# Substitutions in a minibinder against Acidithiobacillus Cas2

Target, the CRISPR-associated protein Cas2 from Acidithiobacillus (possibly a single domain of it): MPWMVISLIKPEAALRGALLRYFVEIPVHTFAGKIDRRHADVLLEKVRGTRGKAAIITAKNNDSGFDIELINNNNCFVIDYDGLMLISAKRQHIKKSVISDIGKNSL

Starting minibinder, 94 residues: MSRRLRREFRRALRRLKEEMGVEVYPIEEGVLYYIYWKPENGKYKIVALLRPSGRVNVFIFEVETEEENFLAMAFNVPLEEFLEVLKEVLEELS

Predicted starting complex, target first:
Amino acid sequence: MPWMVISLIKPEAALRGALLRYFVEIPVHTFAGKIDRRHADVLLEKVRGTRGKAAIITAKNNDSGFDIELINNNNCFVIDYDGLMLISAKRQHIKKSVISDIGKNSL
Amino acid sequence: MSRRLRREFRRALRRLKEEMGVEVYPIEEGVLYYIYWKPENGKYKIVALLRPSGRVNVFIFEVETEEENFLAMAFNVPLEEFLEVLKEVLEELS
């Protein structure tokens, strides 16, 4: 069962309550835990139906080490650089040398 | 999960706490941590997950208000690079 991290803005009480059955809340409105696929599918559809911004992050054995699904969020760029996935909602530039060193200079 | 990897991860988190003044909270000891960092001009929640491979998933959320935060940064690095990379990323964000 993979680790998941779910971040929400102002979730409805029913959704928050459902998440707390399986996850620990990292204050405020970020949830982390393990969940089996059967319960995850139902719960994630409720998260996807939210009106506010959300992020669903799942630990994976892929090159980046995770998958990210953004919900109602159009302000972010995802940069995949040699298995490093970078997301930024700010217009400020992250130094390329930091990202390049992380992704390329492991030689 | 390797006992050596978990010990190294805990050591790195202790050093991060000492060097940057973050608060560190275990969600699952040796594996998954919540890190709270409140620099002069921001508030950040960091989730750090140690993988069996010896790599660390790091997810950084910027806290805008008491009820609003957003994913600001996500990356995956070898454990031996985790402390220095996270410090550099946090310095760039602040």
């Amino acid at each position: 069962m993979p680790w998941m991290v779910i971040s929400l803005i102002k979730p409805e009480a029913a959704l928050r309550g459902a998440l707390l059955r399986y996850f620990v809340e990292i204050p405020v409105h970020t949830f982390a835990g393990k969940i089996d696929r059967r319960h995850a599918d139902v719960l994630l559809e409720k998260v996807r139906g939210t009106r506010g911004k959300a992020a669903i992050i799942t630990a994976k054995n892929n090159d980046s080490g995770f998958d990210i699904e953004l919900i109602n969020n159009n302000n972010c760029f995802v940069i995949d650089y040699d298995g490093l996935m970078l997301i930024s909602a700010k217009r400020q530039h992250i130094k390329k040398s930091v990202i390049s060193d992380i992704g390329k200079n492991s030689l | 999960m390797s006992r050596r990897l978990r010990r190294e991860f805990r050591r790195a988190l202790r050093r991060l706490k000492e060097e940057m003044g973050v608060e560190v909270y275990p969600i699952e000891e040796g594996v998954l941590y919540y890190i709270y960092w409140k620099p002069e001009n921001g508030k950040y929640k960091i989730v750090a997950l140690l993988r069996p491979s010896g790599r660390v998933n790091v997810f950084i959320f910027e806290v805008e208000t008491e009820e609003e935060n957003f994913l600001a940064m996500a990356f995956n690095v070898p454990l031996e690079e985790f402390l220095e990379v996270l410090k550099e990323v946090l310095e760039e964000l602040s």

The site centered on the target's β-strands, where V5, V24, I26, I57, F66 and I68 offered a largely hydrophobic surface, with polar S7 and T30 alongside. Target loops added W3 and a run of hydrogen-bonding groups from K60 to G65. The binder met this surface mainly with its own five strands.

All structures were predictions, and each effect on binding was inferred from how the modelled interface scored, with nothing measured. Each design made one substitution in the parent, meaning the best sequence up to that point, initially the starting minibinder.

## Design 1: F59K

Binder F59, on strand 4, lay against target V5, I57 and F66. Its replacement by lysine was predicted to be strongly deleterious. The complex could no longer be modelled with confidence, probably because a charged amine is costly to bury among hydrophobic side chains.

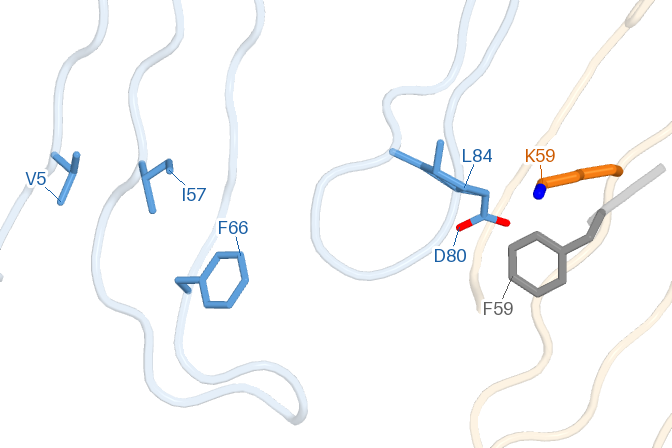
F59K near target V5, I57 and F66, with the old side chain gray, the new one orange and target residues blue. These views use one predicted model apiece and draw its polar contacts as dashes; the description keeps to bonds found in a majority of the models.

## Design 2: F59R

Arginine next replaced the same ring beside target V5, I57 and F66. The calculation heavily disfavored it, and no reliable binding mode emerged. Although the guanidinium group is flat like a phenyl ring, its charge presumably suited this patch as poorly as that of lysine.

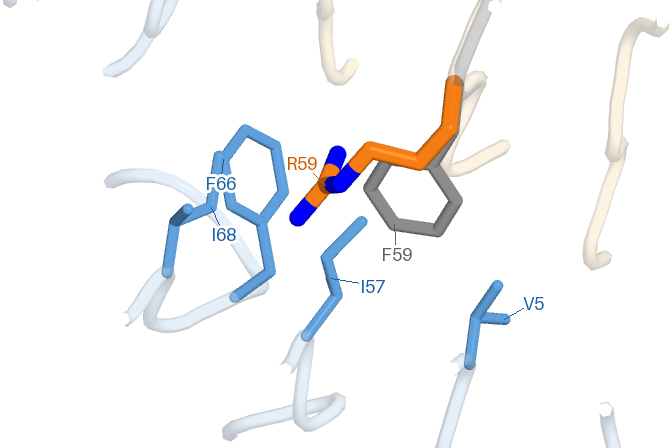
F59R laid onto the parent's pose, with target V5, I57, F66 and I68.

## Design 3: R51S

On binder strand 3, R51 hydrogen-bonded to target N61 and to the backbone of target K60 and G65. Serine in its place was far inferior by the score. It made no lasting target contact, and a new salt bridge from binder E28 to target K34 did not compensate. Holding this loop likely depended on arginine's reach and multiple donors.

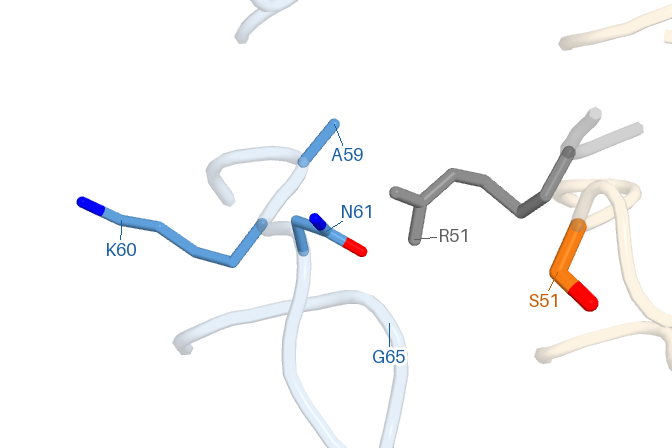
R51S beside target A59, K60, N61 and G65.

## Design 4: V89S

V89, in binder helix 2, had no consistent contact with the target and was changed to serine. The modelled interface deteriorated sharply. Serine also stayed off the target, but elsewhere binder F59 lost target V5, and binder N57 lost its hydrogen bond to the backbone of target G65. Valine may have supported the binding strands through packing within the binder.

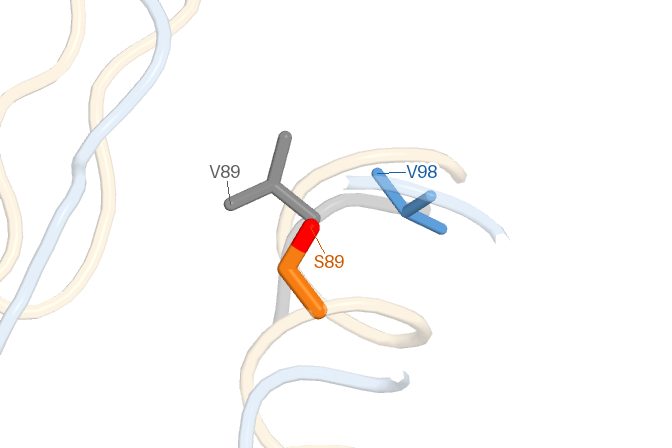
V89S with target V98.

## Design 5: F61Y

Tyrosine added a hydroxyl to binder F61, a strand 4 residue resting on target V5, S7 and T30. This small addition was predicted to be highly deleterious, and the binder could not be placed reliably. The ring tip may have lacked room for an oxygen, or a suitably positioned hydrogen-bond partner.

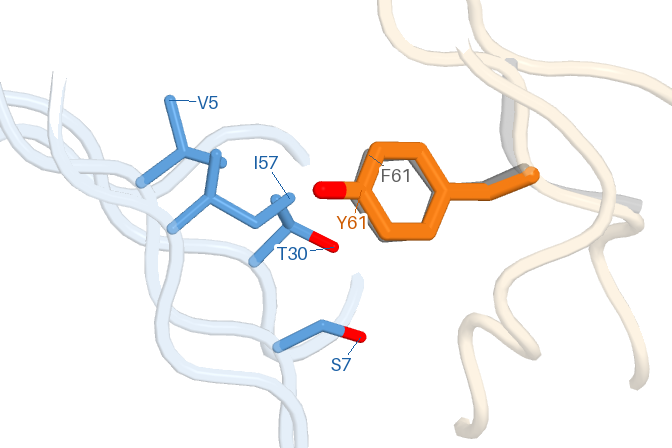
F61Y superimposed on the parent's pose, with target V5, S7, T30 and I57.

## Design 6: V31I

Binder V31, on strand 2, only grazed target W3. Lengthening it to isoleucine was disfavored by the calculation. I31 held no persistent target contact, binder F61 lost target V5, and the salt bridge from binder E62 to target K90 disappeared. The extra bulk may have disturbed the sheet, though the local contacts did not show how.

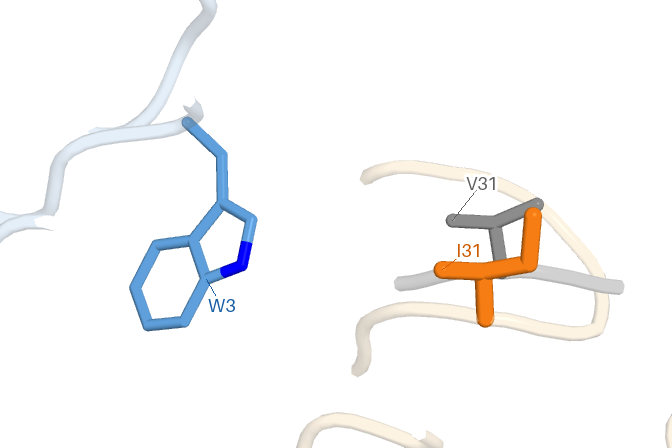
V31I near target W3.

## Design 7: F75L

Leucine replaced F75 on binder strand 5, where the ring had lightly brushed target F66, L84 and M85. The design was inferior to the parent by the score. The binder shifted, and L75 lay against target F66 and D80 while pairing its backbone with target I79 and Y81. Binder R51 lost its bond to target K60, and binder I27 left target V24, suggesting that the local gains came at the expense of the wider fit.

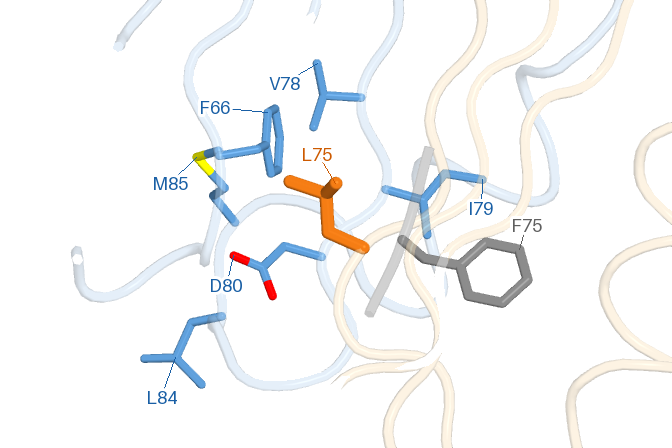
F75L among target F66, I79, D80, L84 and M85.

## Design 8: F61N

Binder F61, in contact with target V5, S7 and T30, became asparagine. The modelled interface deteriorated greatly. In an altered pose, the asparagine scarcely reached target S7, and binder R51 lost its hydrogen bond to target N61. Together with F61Y, this suggested a site fitted to a nonpolar ring despite the nearby hydroxyls.

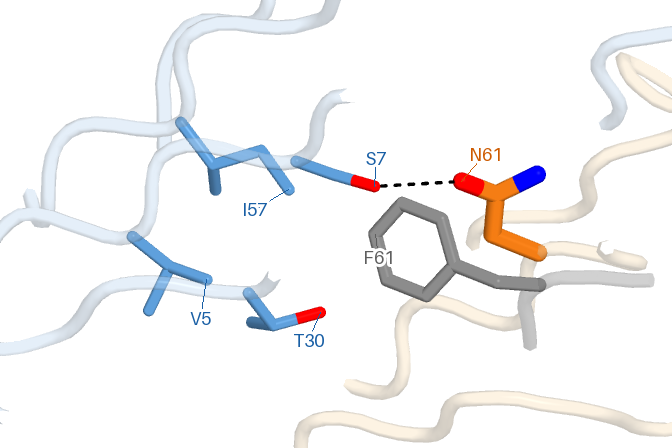
F61N with target V5, S7, T30 and I57.

## Design 9: L93R

Arginine was substituted for L93 of binder helix 2, which had made marginal contact with target I94. The change was predicted to be deleterious. R93 just skimmed target Q92, and the binder moved: its I27 traded target V24 and I26 for A32, and its E28 left target W3. As with V89S, weakened packing inside the binder was a possible cause.

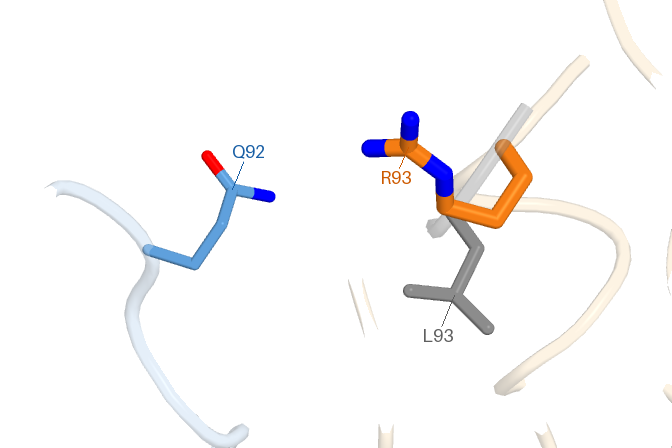
L93R near target Q92, with the parent binder laid onto the new pose.

## Design 10: E62G

E62, on binder strand 4, formed a salt bridge with target K90. The calculation disfavored glycine here. The bridge was gone and the binder settled differently, separating its I27 from target V24 and its R51 from target K60. Both the missing charge and glycine's low strand propensity could have contributed.

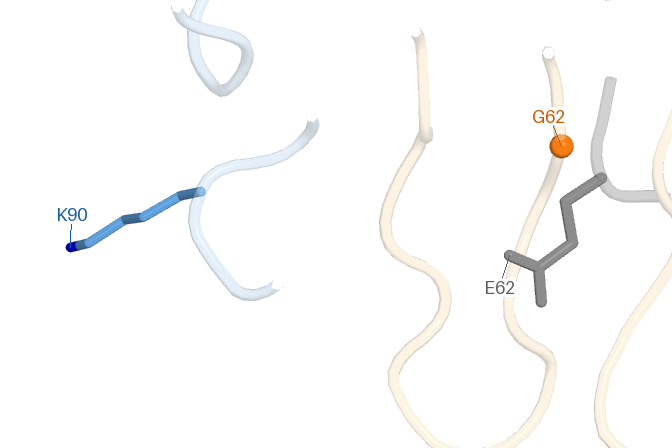
E62G with target K90.

## Design 11: F59Q

Glutamine took the place of binder F59 against target V5, I57 and F66. This design was far inferior by the score and yielded no trustworthy pose. Because glutamine is uncharged, charge alone could not account for the results at this position. Loss of the hydrophobic ring was the likelier common cause.

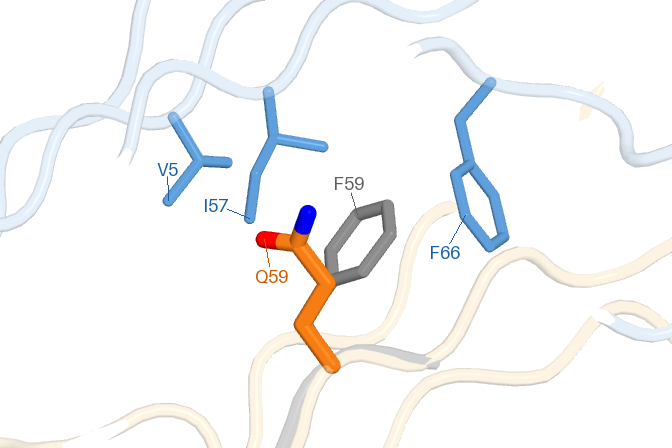
F59Q overlaid on the parent's pose, with target V5, I57 and F66.

## Design 12: E67K

Binder loop residue E67 leaned against target K10, and lysine reversed its charge. The modelled interface deteriorated. K67 found no stable partner, and in the displaced pose binder L49 lost target W3 and binder I27 lost target V24. Repulsion between the two lysines was a plausible contributor.

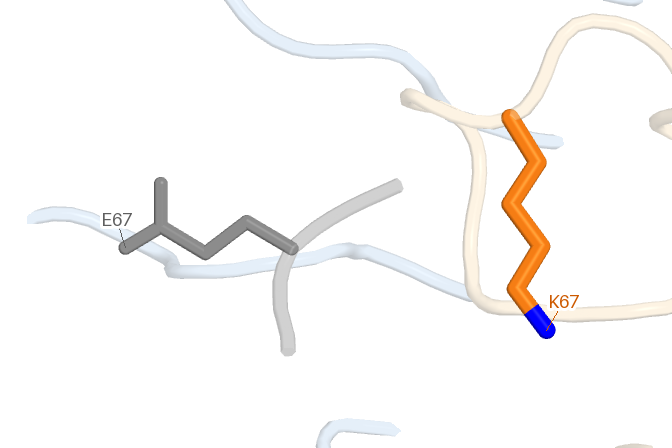
E67K with the parent binder laid onto the new pose and no target residue close enough to draw.

## Design 13: E67Y

The same glutamate next to target K10 was changed to tyrosine. The calculation strongly disfavored it and left the binder's placement uncertain. Tyrosine adds no positive charge, so the loop may have preferred an acidic residue or been unable to accommodate a bulky ring.

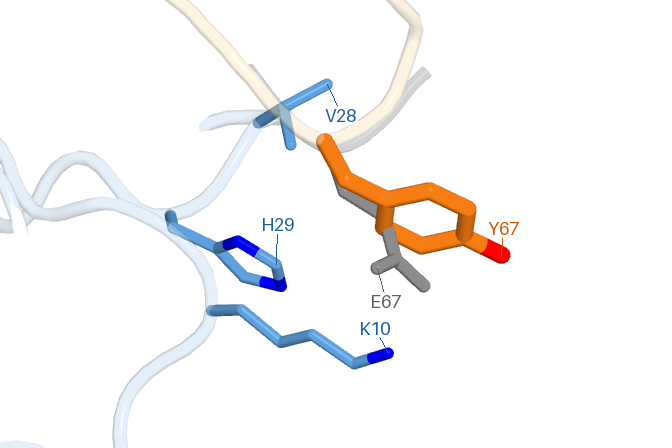
E67Y near target K10, V28 and H29.

## Design 14: A74V

A74, on binder strand 5, touched target F66 and was enlarged to valine. The result was inferior by the score, so the starting sequence remained the parent. Valine still met target F66, and binder E67 gained contact with target H29. These contacts did not explain the decline.

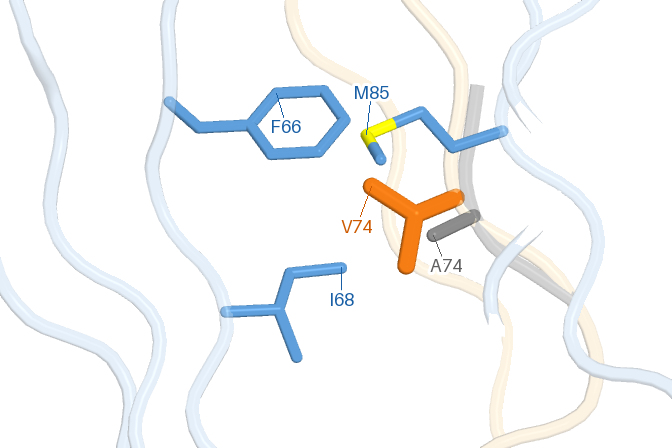
A74V with target F66, I68 and M85.

## Design 15: A72Y

Tyrosine replaced A72 of binder strand 5, which had only glancing contact with target I87 and S88. The substitution was predicted to be beneficial, and this design became the parent. Y72 rested against target A89 and K90 and formed a backbone-to-backbone hydrogen bond with A89. The larger side chain probably steadied this target segment alongside the binder strand. Binder E67 also reached target H29, but that contact had appeared with A74V too and was unlikely to explain the gain alone.

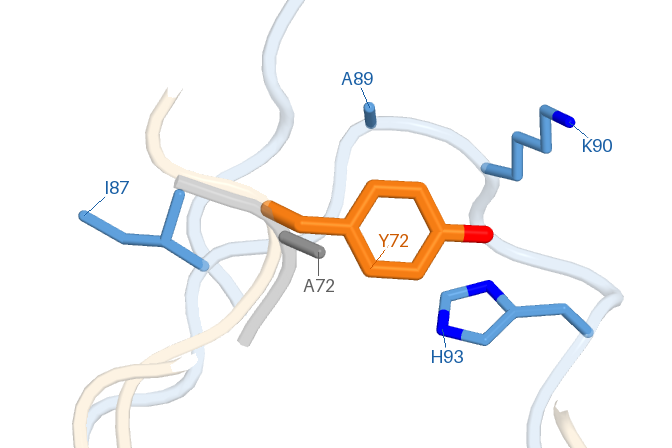
A72Y beside target I87, A89, K90 and H93.

## Design 16: E92P

In the A72Y parent, E92 of binder helix 2 lay against target K95. Proline there was predicted to be about neutral and was not carried forward. The contact with K95 vanished, while binder E68 picked up target I9. Proline usually disrupts helices, but may have cost little so near the chain's end.

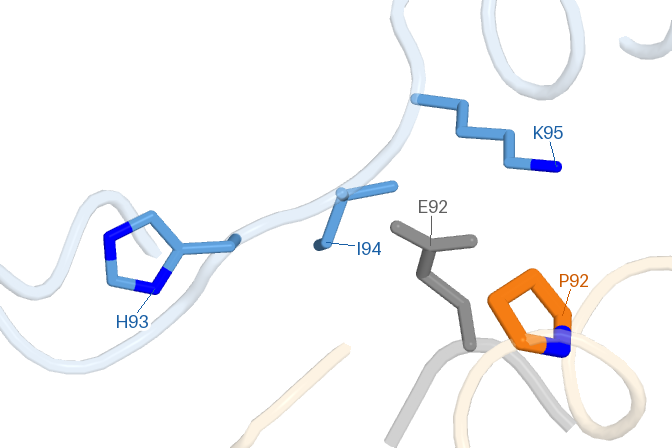
E92P with target H93, I94 and K95.

## Design 17: N76T

Binder N76, on strand 5 and touching target S64, was changed to threonine. The modelled interface improved, and N76T joined A72Y in the parent. T76 hydrogen-bonded to the backbone of target S64, and its own backbone bonded to target S106. Binder R55 gained a bond to the backbone of target D63 and binder F75 met target I102, although binder N57 lost its bond to target G65. Threonine's β-branching may have stiffened the strand while presenting a hydroxyl to the target loop.

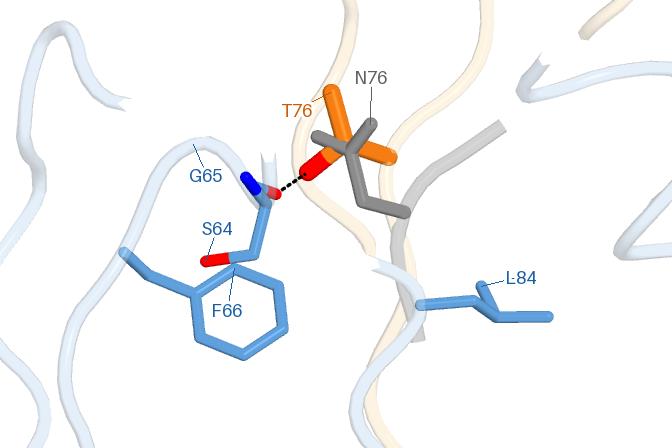
N76T among target S64, G65, F66 and L84.

## Design 18: E67D

Binder E67, now lying against target H29, was shortened to aspartate. The design was roughly equal by the score, and the parent was kept. D67 contacted target K10 instead, and binder E64 formed a salt bridge with target R91. This tolerance fitted a preference for negative charge, although lysine and tyrosine had been tested in an earlier parent.

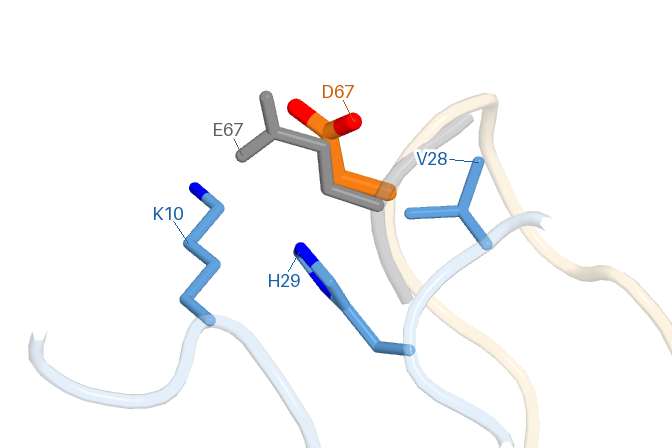
E67D near target K10, V28 and H29.

## The final design

The best design carried A72Y and N76T. It was far superior to the start by the score, and its interface was predicted with confidence.

Final sequence: MSRRLRREFRRALRRLKEEMGVEVYPIEEGVLYYIYWKPENGKYKIVALLRPSGRVNVFIFEVETEEENFLYMAFTVPLEEFLEVLKEVLEELS

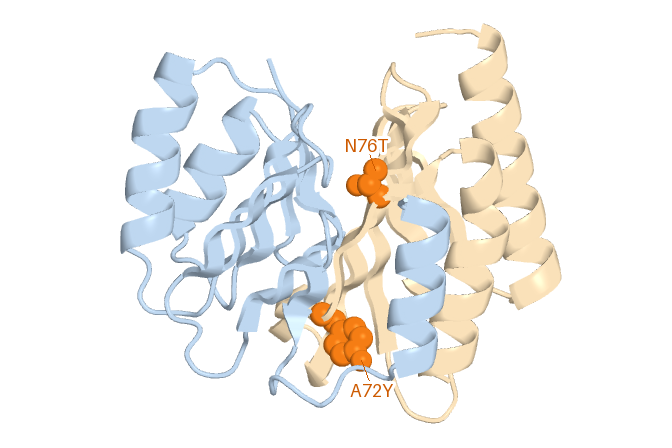
The final complex, with the target pale blue, the binder pale orange and the side chains of binder Y72 and T76 as orange spheres.

## What this target wants from a binder

The predictions favored phenylalanine at binder positions 59 and 61, covering target V5, I57 and F66 and the neighboring S7 and T30. Every more polar replacement tried there, even tyrosine, was strongly disfavored. In the final model, binder L71 extended this hydrophobic center, while binder I27, L32 and L49 covered the patch of target W3, V24 and I26, though none of these was varied.

Around the center, the calculation preferred hydrogen bonds to the target backbone. It favored the long arginine at binder position 51 and threonine at 76 for the target's K60–G65 loop, and tyrosine over alanine at 72, beside target A89. It also preferred a small residue at binder position 74, phenylalanine over leucine at 75, glutamate over glycine at 62, and either acidic residue at 67.

Changes to avoid, by these predictions, were added polarity in the center, a shortened R51, and extra bulk at binder positions 31 and 74. Polar replacements for binder V89 and L93 were also disfavored, so hydrophobic residues with little or no target contact still mattered to the modelled interface.